The target is a pathogenicity island protein from Bacillales, possibly a single domain of it, with the sequence: MQETHYEFNIDDELRKLGLLVGISEEIYYCSISRISTLYLENFGTKWVAWRETYDLQNNKRVSYRTIADGSFELVAARTKNYLNYIKRKQGIK

The starting binder is a nanobody (VHH) with the sequence: DVQLVESGGGLVQPGGSLRLSCAASGFTSRRYTMGWFRQAPGKEREFIGAIRVAVGIIYYAVSEKGRFTISRDNSKNTLYLQMNSLRPEDTAVYYCAASDEFAFYVPDEGNYGYWGQGTLVTVSS

Here is the predicted structure of the unmutated complex.
């Protein structure tokens, strides 16, 4: 029987983007500022990348944005681009 | 069956401390949020804070920041609320709540489908 130790690994691909694993193959995340977090979530039929920001003074979510919605490949690519854009805007390499 | 059981309430003098516990059972994954709410007599229920279990991110109501601390023991599936420098205004029934959805507005009690029975905290001389 063939070994499968070298097959595609979603967790590793998303770690390359700087994401942390919440639940393997289901939920990934990273902080993009002190009050904003990006999430990447697998809904089975599609993946969604989204971010939210909380207003710490009023206990309100002041923004919720879908970054990408679709296949793993599309969502991963859009998330990579978004995170690179955020890093440049914040002056981080 | 999902169940949440609070404990640790009681009578305490102003300036005192209490630690509340919420034991959770019946969840089939870490894809849930646990939180604390309280309701003082004659007042609307208010959000204290919550944790998204899968990612460990904690959210606090601004008014409680610095006096109240949320923590979780993953091995016991138990959420804690450490309350310090208690005041008479903190007198309320404290509720543990949970949602099995991930992407929702955390302070909104309407998104929480599971509730404990509540534990009474009385802060008085």
């Amino acid at each position: 029987m063939q070994e499968t130790h070298y097959e595609f690994n979603i967790d590793d691909e998303l770690r390359k983007l700087g994401l942390l694993v919440g639940i393997s193959e289901e939920i990934y995340y990273c902080s993009i500022s002190r009050i904003s977090t990006l999430y990447l979530e697998n809904f089975g039929t599609k993946w969604v990348a989204w971010r939210e920001t909380y207003d710490l003074q009023n206990n309100k979510r002041v923004s919720y944005r879908t970054i990408a919605d679709g296949s793993f490949e599309l969502v991963a690519a859009r998330t990579k681009n978004y995170l690179n854009y955020i890093k440049r805007k914040q002056g981080i390499k | 069956d999902v169940q949440l059981v609070e404990s640790g309430g009681g009578l305490v003098q102003p300036g005192g401390s209490l630690r509340l516990s919420c034991a959770a059972s019946g969840f089939t994954s870490r894809r849930y949020t646990m939180g604390w709410f309280r309701q003082a007599p004659g007042k609307e229920r208010e959000f204290i804070g919550a944790i998204r279990v899968a990612v460990g991110i904690i959210y606090y109501a601004v008014s409680e920041k610095g006096r109240f601390t949320i923590s979780r023991d993953n091995s016991k599936n138990t959420l804690y609320l450490q309350m310090n420098s208690l005041r008479p205004e903190d007198t309320a029934v404290y509720y543990c709540a949970a949602s099995d959805e991930f992407a929702f507005y955390v302070p909104d009690e309407g998104n929480y489908g599971y509730w404990g029975q509540g534990t009474l905290v009385t802060v008085s001389s």

The site lies mostly on β-strands of the target, where I23, I27, Y29, Y39, W50 and Y54 form a hydrophobic and aromatic surface alongside the acidic E26, E41 and E52. In the starting complex, CDR1 of the binder meets the region around target G22, I27 and E41, CDR2 covers Y29, Y39 and E52, and CDR3 extends across W50 to Y54. All structures here, and all effects on binding, are computational predictions rather than measurements. Each mutant is made from the current lead, initially the starting design, and compared with it; mutations always refer to the binder.

R52K with A103R improves predicted binding. In CDR2, R52 hydrogen-bonds to target Y39 and forms a salt bridge with target E52, whereas the lysine in this model only rests against Y39. In CDR3, A103 touches target W50 alone, while the arginine also lies along Y64 and hydrogen-bonds to T66. Binder Y59 gains a hydrogen bond and packing with target E52, and binder F104 a backbone hydrogen bond to target Y64. Arginine's reach and its suitability for aromatic surfaces plausibly explain the gain, although the two mutations are not separated. This mutant becomes the current lead.

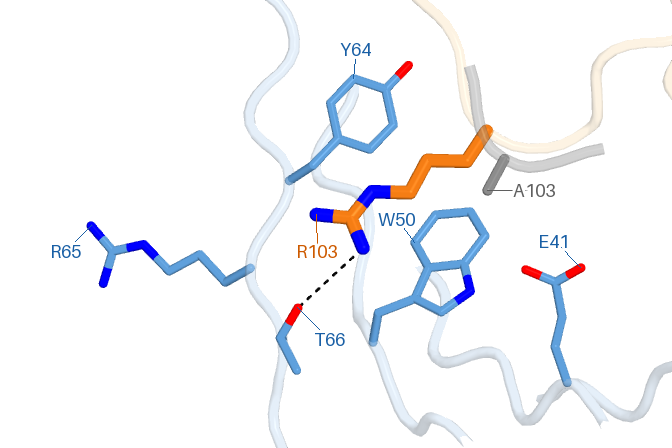
A103R is shown with the old side chain in gray, the new one in orange, and target E41, W50, Y64, R65 and T66 in blue. Each close-up shows one of several predicted models, with close polar atoms joined by dashes; some don't hold up in repeat predictions, and the text doesn't count them.

F102P with R103S causes a large predicted loss. In the lead, F102 sits among target I27, Y39, E41 and W50, and R103 covers W50 and Y64. The mutant cannot be placed reliably on the target, so its contacts are unknown. Removing two large side chains probably strips CDR3 of much of its packing, and proline may also distort the loop.

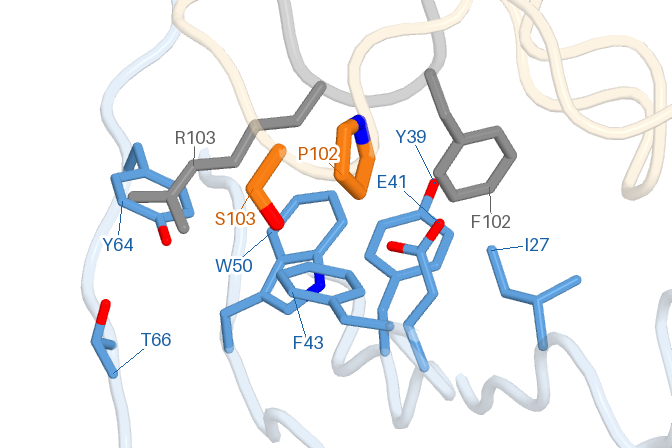
R103S and F102P are shown with target I27, Y39, E41, F43, W50, Y64 and T66.

With R30Y and Y59K, predicted binding is greatly reduced. Position 30 in CDR1 exchanges a hydrogen bond to the backbone of target G22 for packing against I23. In CDR2, K59 stays against target Y54 and replaces the tyrosine's hydrogen bond and packing at target E52 with a salt bridge. The new charge pair apparently does not make up for what the two positions give up.

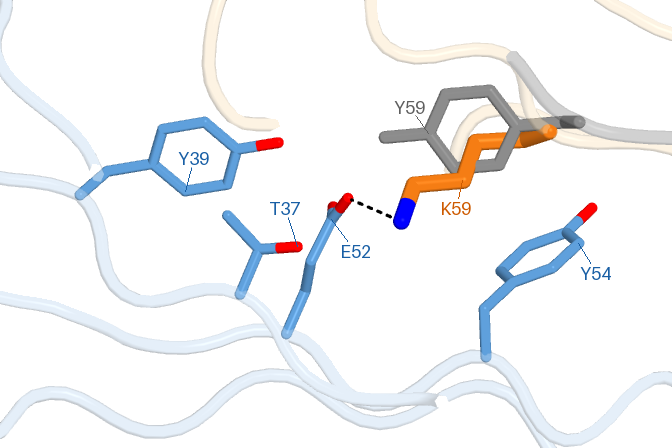
Y59K is shown beside target T37, Y39, E52 and Y54.

R103S with P107N reduces predicted binding. Serine still touches target W50 but no longer reaches Y64 or T66, and binder K52 loses contact with target Y39. Further along CDR3, P107 only grazes target Y54, whereas the asparagine hydrogen-bonds to the backbone of target K60 and lies against R61. Binder R31, Y59 and Y105 also gain packing, so additional contacts alone do not ensure a predicted gain.

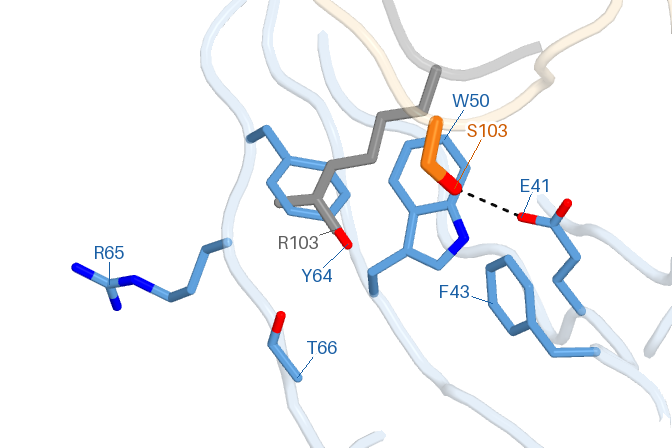
R103S is drawn with target E41, F43, W50, Y64, R65 and T66.

The Y59F and F102Y mutant shows a predicted loss. F59 retains the packing against target E52 and Y54 but lacks the hydroxyl that bonds to E52. Y102 keeps target I27 and Y39 while losing E41 and W50, and binder R31 comes away from I27. Either the removed hydroxyl or the added one, which enters a largely hydrophobic patch, could be responsible.

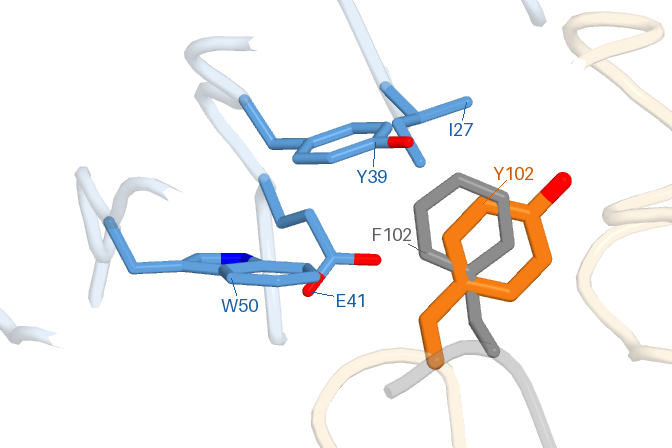
F102Y is shown among target I27, Y39, E41 and W50.

D100E with R103P sharply reduces predicted binding. Neither acid at CDR3 position 100 makes a persistent contact with the target. Proline still meets target W50 and Y64 but offers no hydrogen bond to T66, and the neighbouring binder F102 loses target I27 and Y39. This suggests that the constrained backbone disturbs the loop beyond the mutated residue.

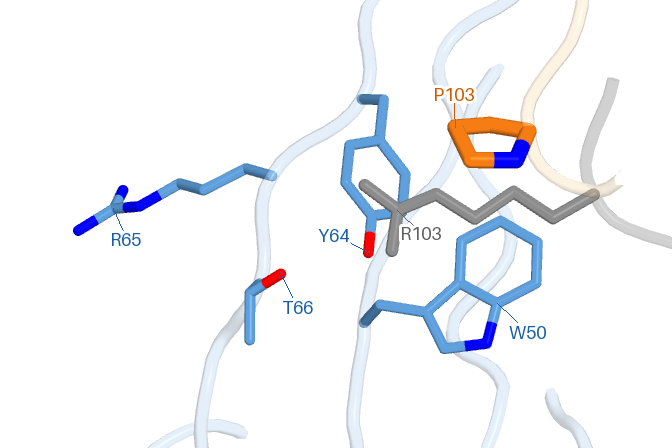
R103P appears next to target W50, Y64, R65 and T66.

For R31Y with I57H, the predicted loss is large. In the lead, R31 of CDR1 lies against target I27 and forms a salt bridge with E41, while I57 of CDR2 covers target T37 and Y39. No dependable binding geometry emerges for the mutant. Removal of the positive charge and a more polar residue at position 57 are both plausible causes.

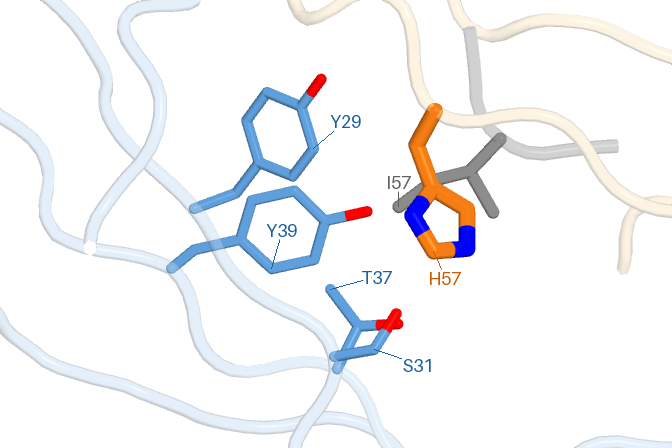
I57H is shown with target Y29, S31, T37 and Y39.

R31I with F102W greatly reduces predicted binding and leaves the binder's position uncertain. Isoleucine cannot reproduce the salt bridge from R31 to target E41, and tryptophan may be too bulky for the space F102 occupies among target I27, Y39 and W50. Both explanations are inferred from the lead's contacts.

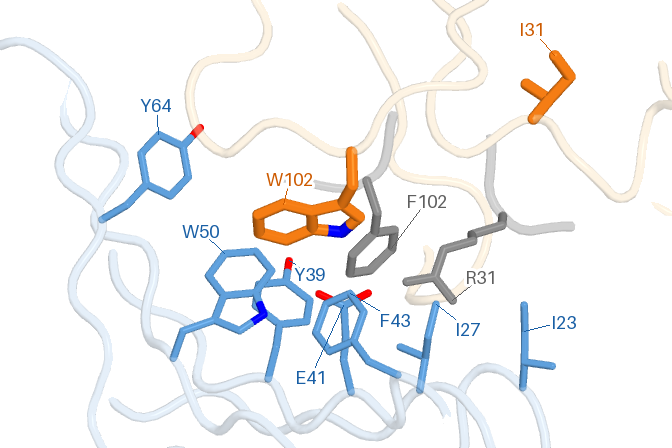
F102W and R31I are superimposed on the lead's pose, with target I23, I27, Y39, E41, F43, W50 and Y64.

Combining R31G with Y59F reduces predicted binding. Glycine gives up the salt bridge to target E41 and only brushes I23 and I27, while F59 keeps target Y54 but loses E52. Binder R30 switches from the backbone of target G22 to a salt bridge with E26. Each mutation thus removes a polar link to a target glutamate, which the rearranged R30 does not appear to offset.

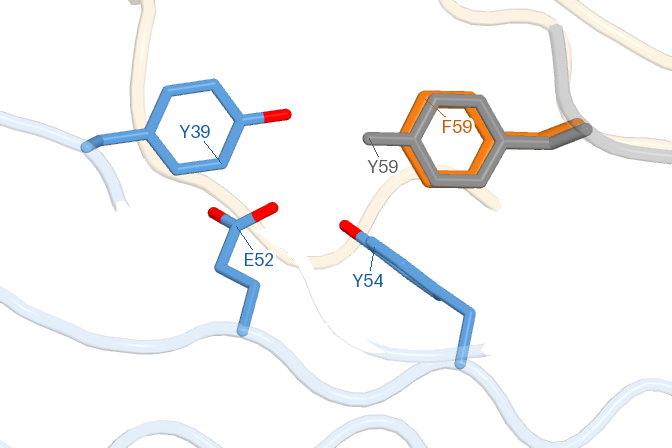
Y59F is drawn beside target Y39, E52 and Y54.

A54R with F102R gives a large predicted loss, and the modelled complex is too uncertain to interpret. In the lead, the small A54 of CDR2 sits against target I23, where an arginine may be crowded. An arginine at 102 could in principle pair with target E41, but it would put a charge where the phenyl ring meets I27, Y39 and W50.

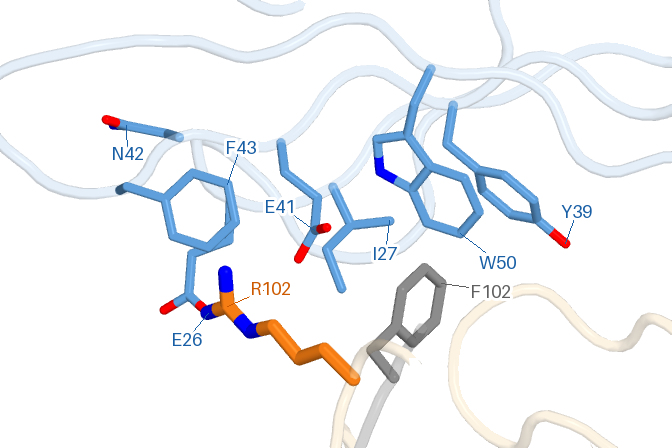
F102R is overlaid on the lead's pose, with target E26, I27, Y39, E41, N42, F43 and W50.

With I57W and R103E, predicted binding is strongly reduced, and no trustworthy pose is found. Glutamate reverses the charge of the residue that spans target W50, Y64 and T66, and may be repelled by the nearby target E41. Tryptophan also adds considerable bulk where I57 meets target T37 and Y39.

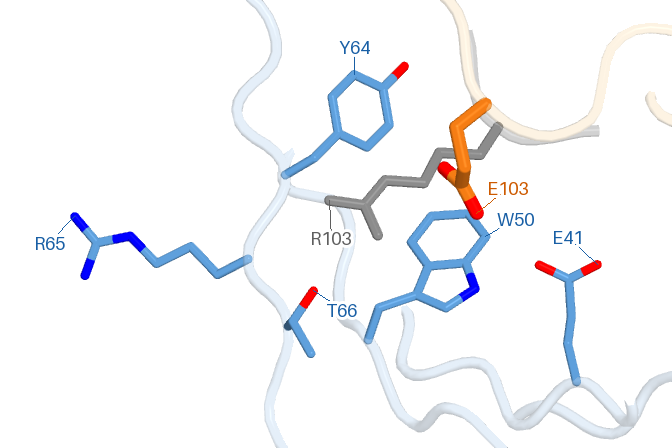
R103E is placed on the lead's pose, with target E41, W50, Y64, R65 and T66.

R30D with Y59F leads to a large predicted loss, with no reliable placement of the binder. The mutations remove the groups that donate hydrogen bonds to the backbone of target G22 and to target E52. Aspartate also brings a negative charge towards target E26, which may be why this pairing fares worse than the earlier ones containing Y59F.

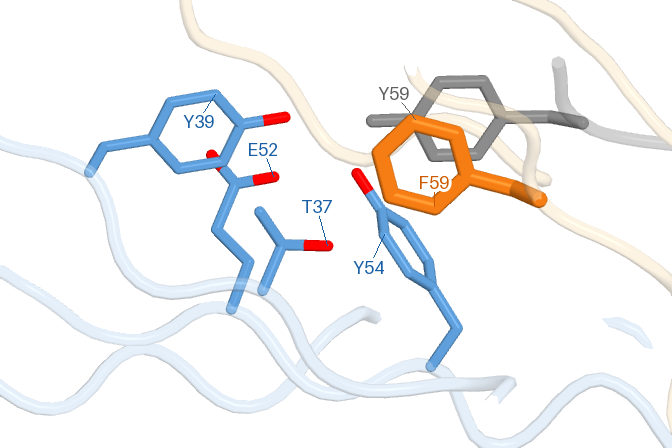
Y59F is shown with target T37, Y39, E52 and Y54.

F102L with F104D leaves predicted binding essentially unchanged. Leucine contacts target I27, Y39, E41 and W50 just as phenylalanine does, suggesting that position 102 needs a hydrophobic side chain of suitable size more than an aromatic ring. D104 loses the backbone hydrogen bond to target Y64 and only skims Y54 and R61. Binder R103 gains packing with target F43, while binder K52, I57 and Y59 each lose some. These changes may cancel, and the mutations are not carried forward.

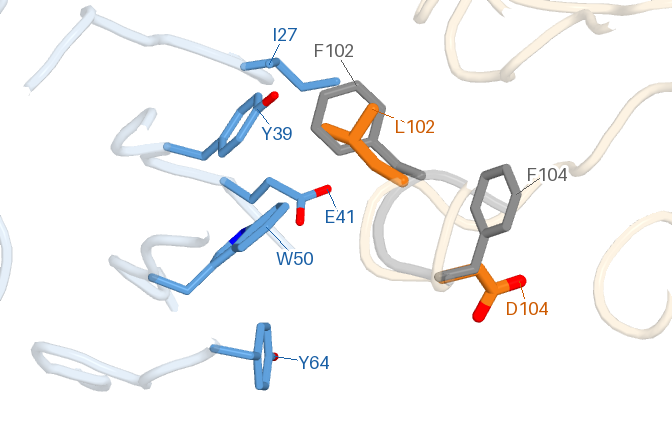
F102L and F104D are drawn with target I27, Y39, E41, W50 and Y64.

R31W with I57S greatly reduces predicted binding, and the mutant's contacts cannot be assigned with confidence. Tryptophan cannot form the salt bridge that R31 makes with target E41, and serine offers little of isoleucine's nonpolar surface to target T37 and Y39. Either deficit may contribute.

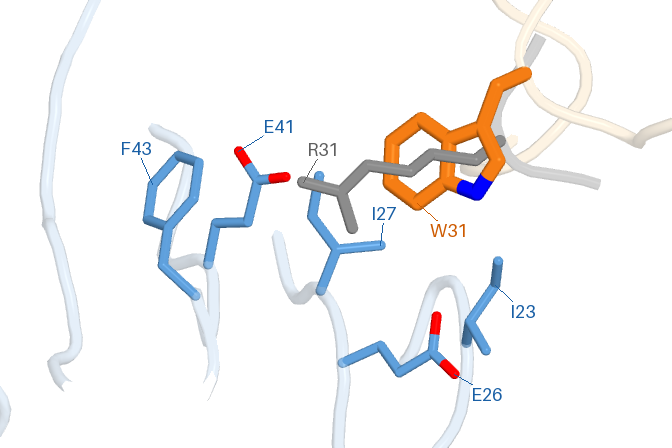
R31W appears among target I23, E26, I27, E41 and F43.

D100E with Y105P yields a predicted gain. Position 100 has no lasting contact with the target before or after, and at CDR3 position 105 the tyrosine's packing against target V62 gives way to glancing contact with target V62 and Y64. The contacts do not explain the gain. Proline may favor the bound shape of the loop, but its effect is not separated from that of D100E. Both mutations are carried into the new lead.

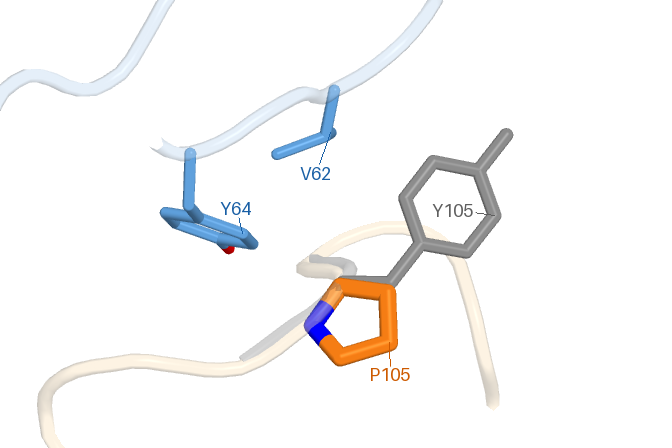
Y105P is shown beside target V62 and Y64.

R103S with P105A strongly reduces predicted binding relative to this lead. Serine keeps target W50 but loses the packing against Y64 and the hydrogen bond to T66. Alanine, like the proline it replaces, hardly meets the target, so any cost at position 105 more likely comes from a more flexible loop.

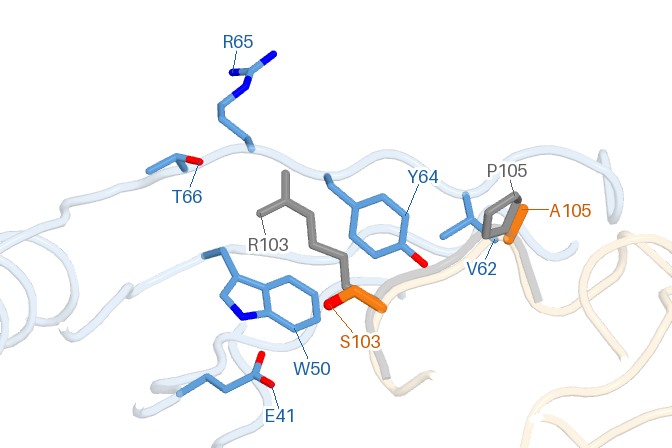
R103S and P105A are shown with target E41, W50, V62, Y64, R65 and T66.

K52R with R103S produces a large predicted loss. In the current lead, K52 both rests against target Y39 and forms a salt bridge with target E52, and arginine does the same. S103 keeps target W50 and gains a hydrogen bond to E41, but again loses Y64 and T66. Binder V55 loses its backbone hydrogen bond to target Y29, although binder R31 and Y59 add contacts. With the contacts at position 52 preserved, the shortened side chain at 103 is the likelier cause, though it is not tested alone.

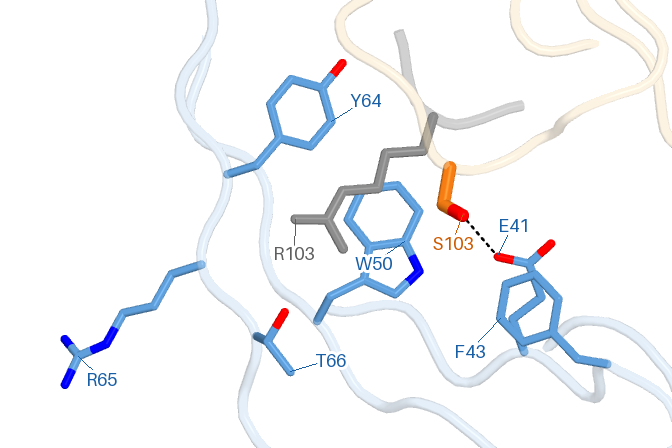
R103S is drawn among target E41, F43, W50, Y64, R65 and T66.

The best design overall carries R52K, D100E, A103R and Y105P. Its predicted binding is greatly improved over the starting design, and its interface is modelled with moderate confidence.

Its sequence is: DVQLVESGGGLVQPGGSLRLSCAASGFTSRRYTMGWFRQAPGKEREFIGAIKVAVGIIYYAVSEKGRFTISRDNSKNTLYLQMNSLRPEDTAVYYCAASEEFRFPVPDEGNYGYWGQGTLVTVSS

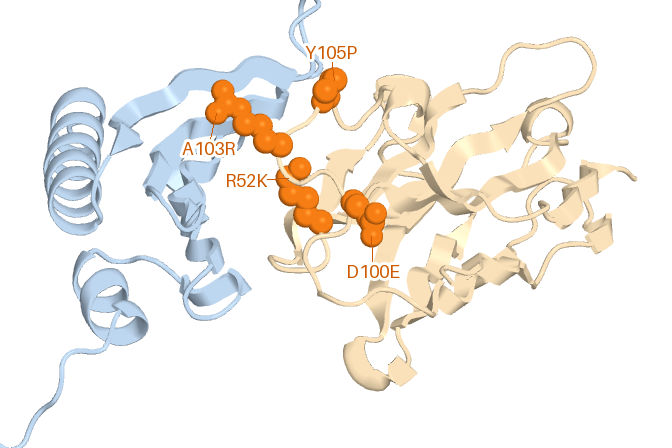
The final complex is shown with the target in pale blue, the binder in pale orange, and the side chains that differ from the start as orange spheres.

The predictions favor a binder that covers this target's aromatic strands while offering positive charges and hydrogen-bond donors to its glutamates. Because every mutant changes two residues, the preferences of single positions are inferred. In CDR3, they point to a medium-sized hydrophobic residue at 102, phenylalanine or possibly leucine, against target I27, Y39 and W50, and to arginine at 103, long enough to span target W50, Y64 and T66. Binder E100 and P105 are favored as a pair despite making little direct contact.

In CDR1, the predictions favor keeping R30 at the backbone of target G22 and R31 at target E41. In CDR2, they favor K52 and the hydroxyl-bearing Y59 at target E52, with the compact nonpolar A54, V55 and I57 over target I23, Y29, T37 and Y39. The changes to avoid, each part of a predicted loss, are serine, proline or glutamate at 103; proline, arginine or a larger aromatic at 102; replacement of either CDR1 arginine or of Y59; arginine at 54; and polar or bulky residues at 57.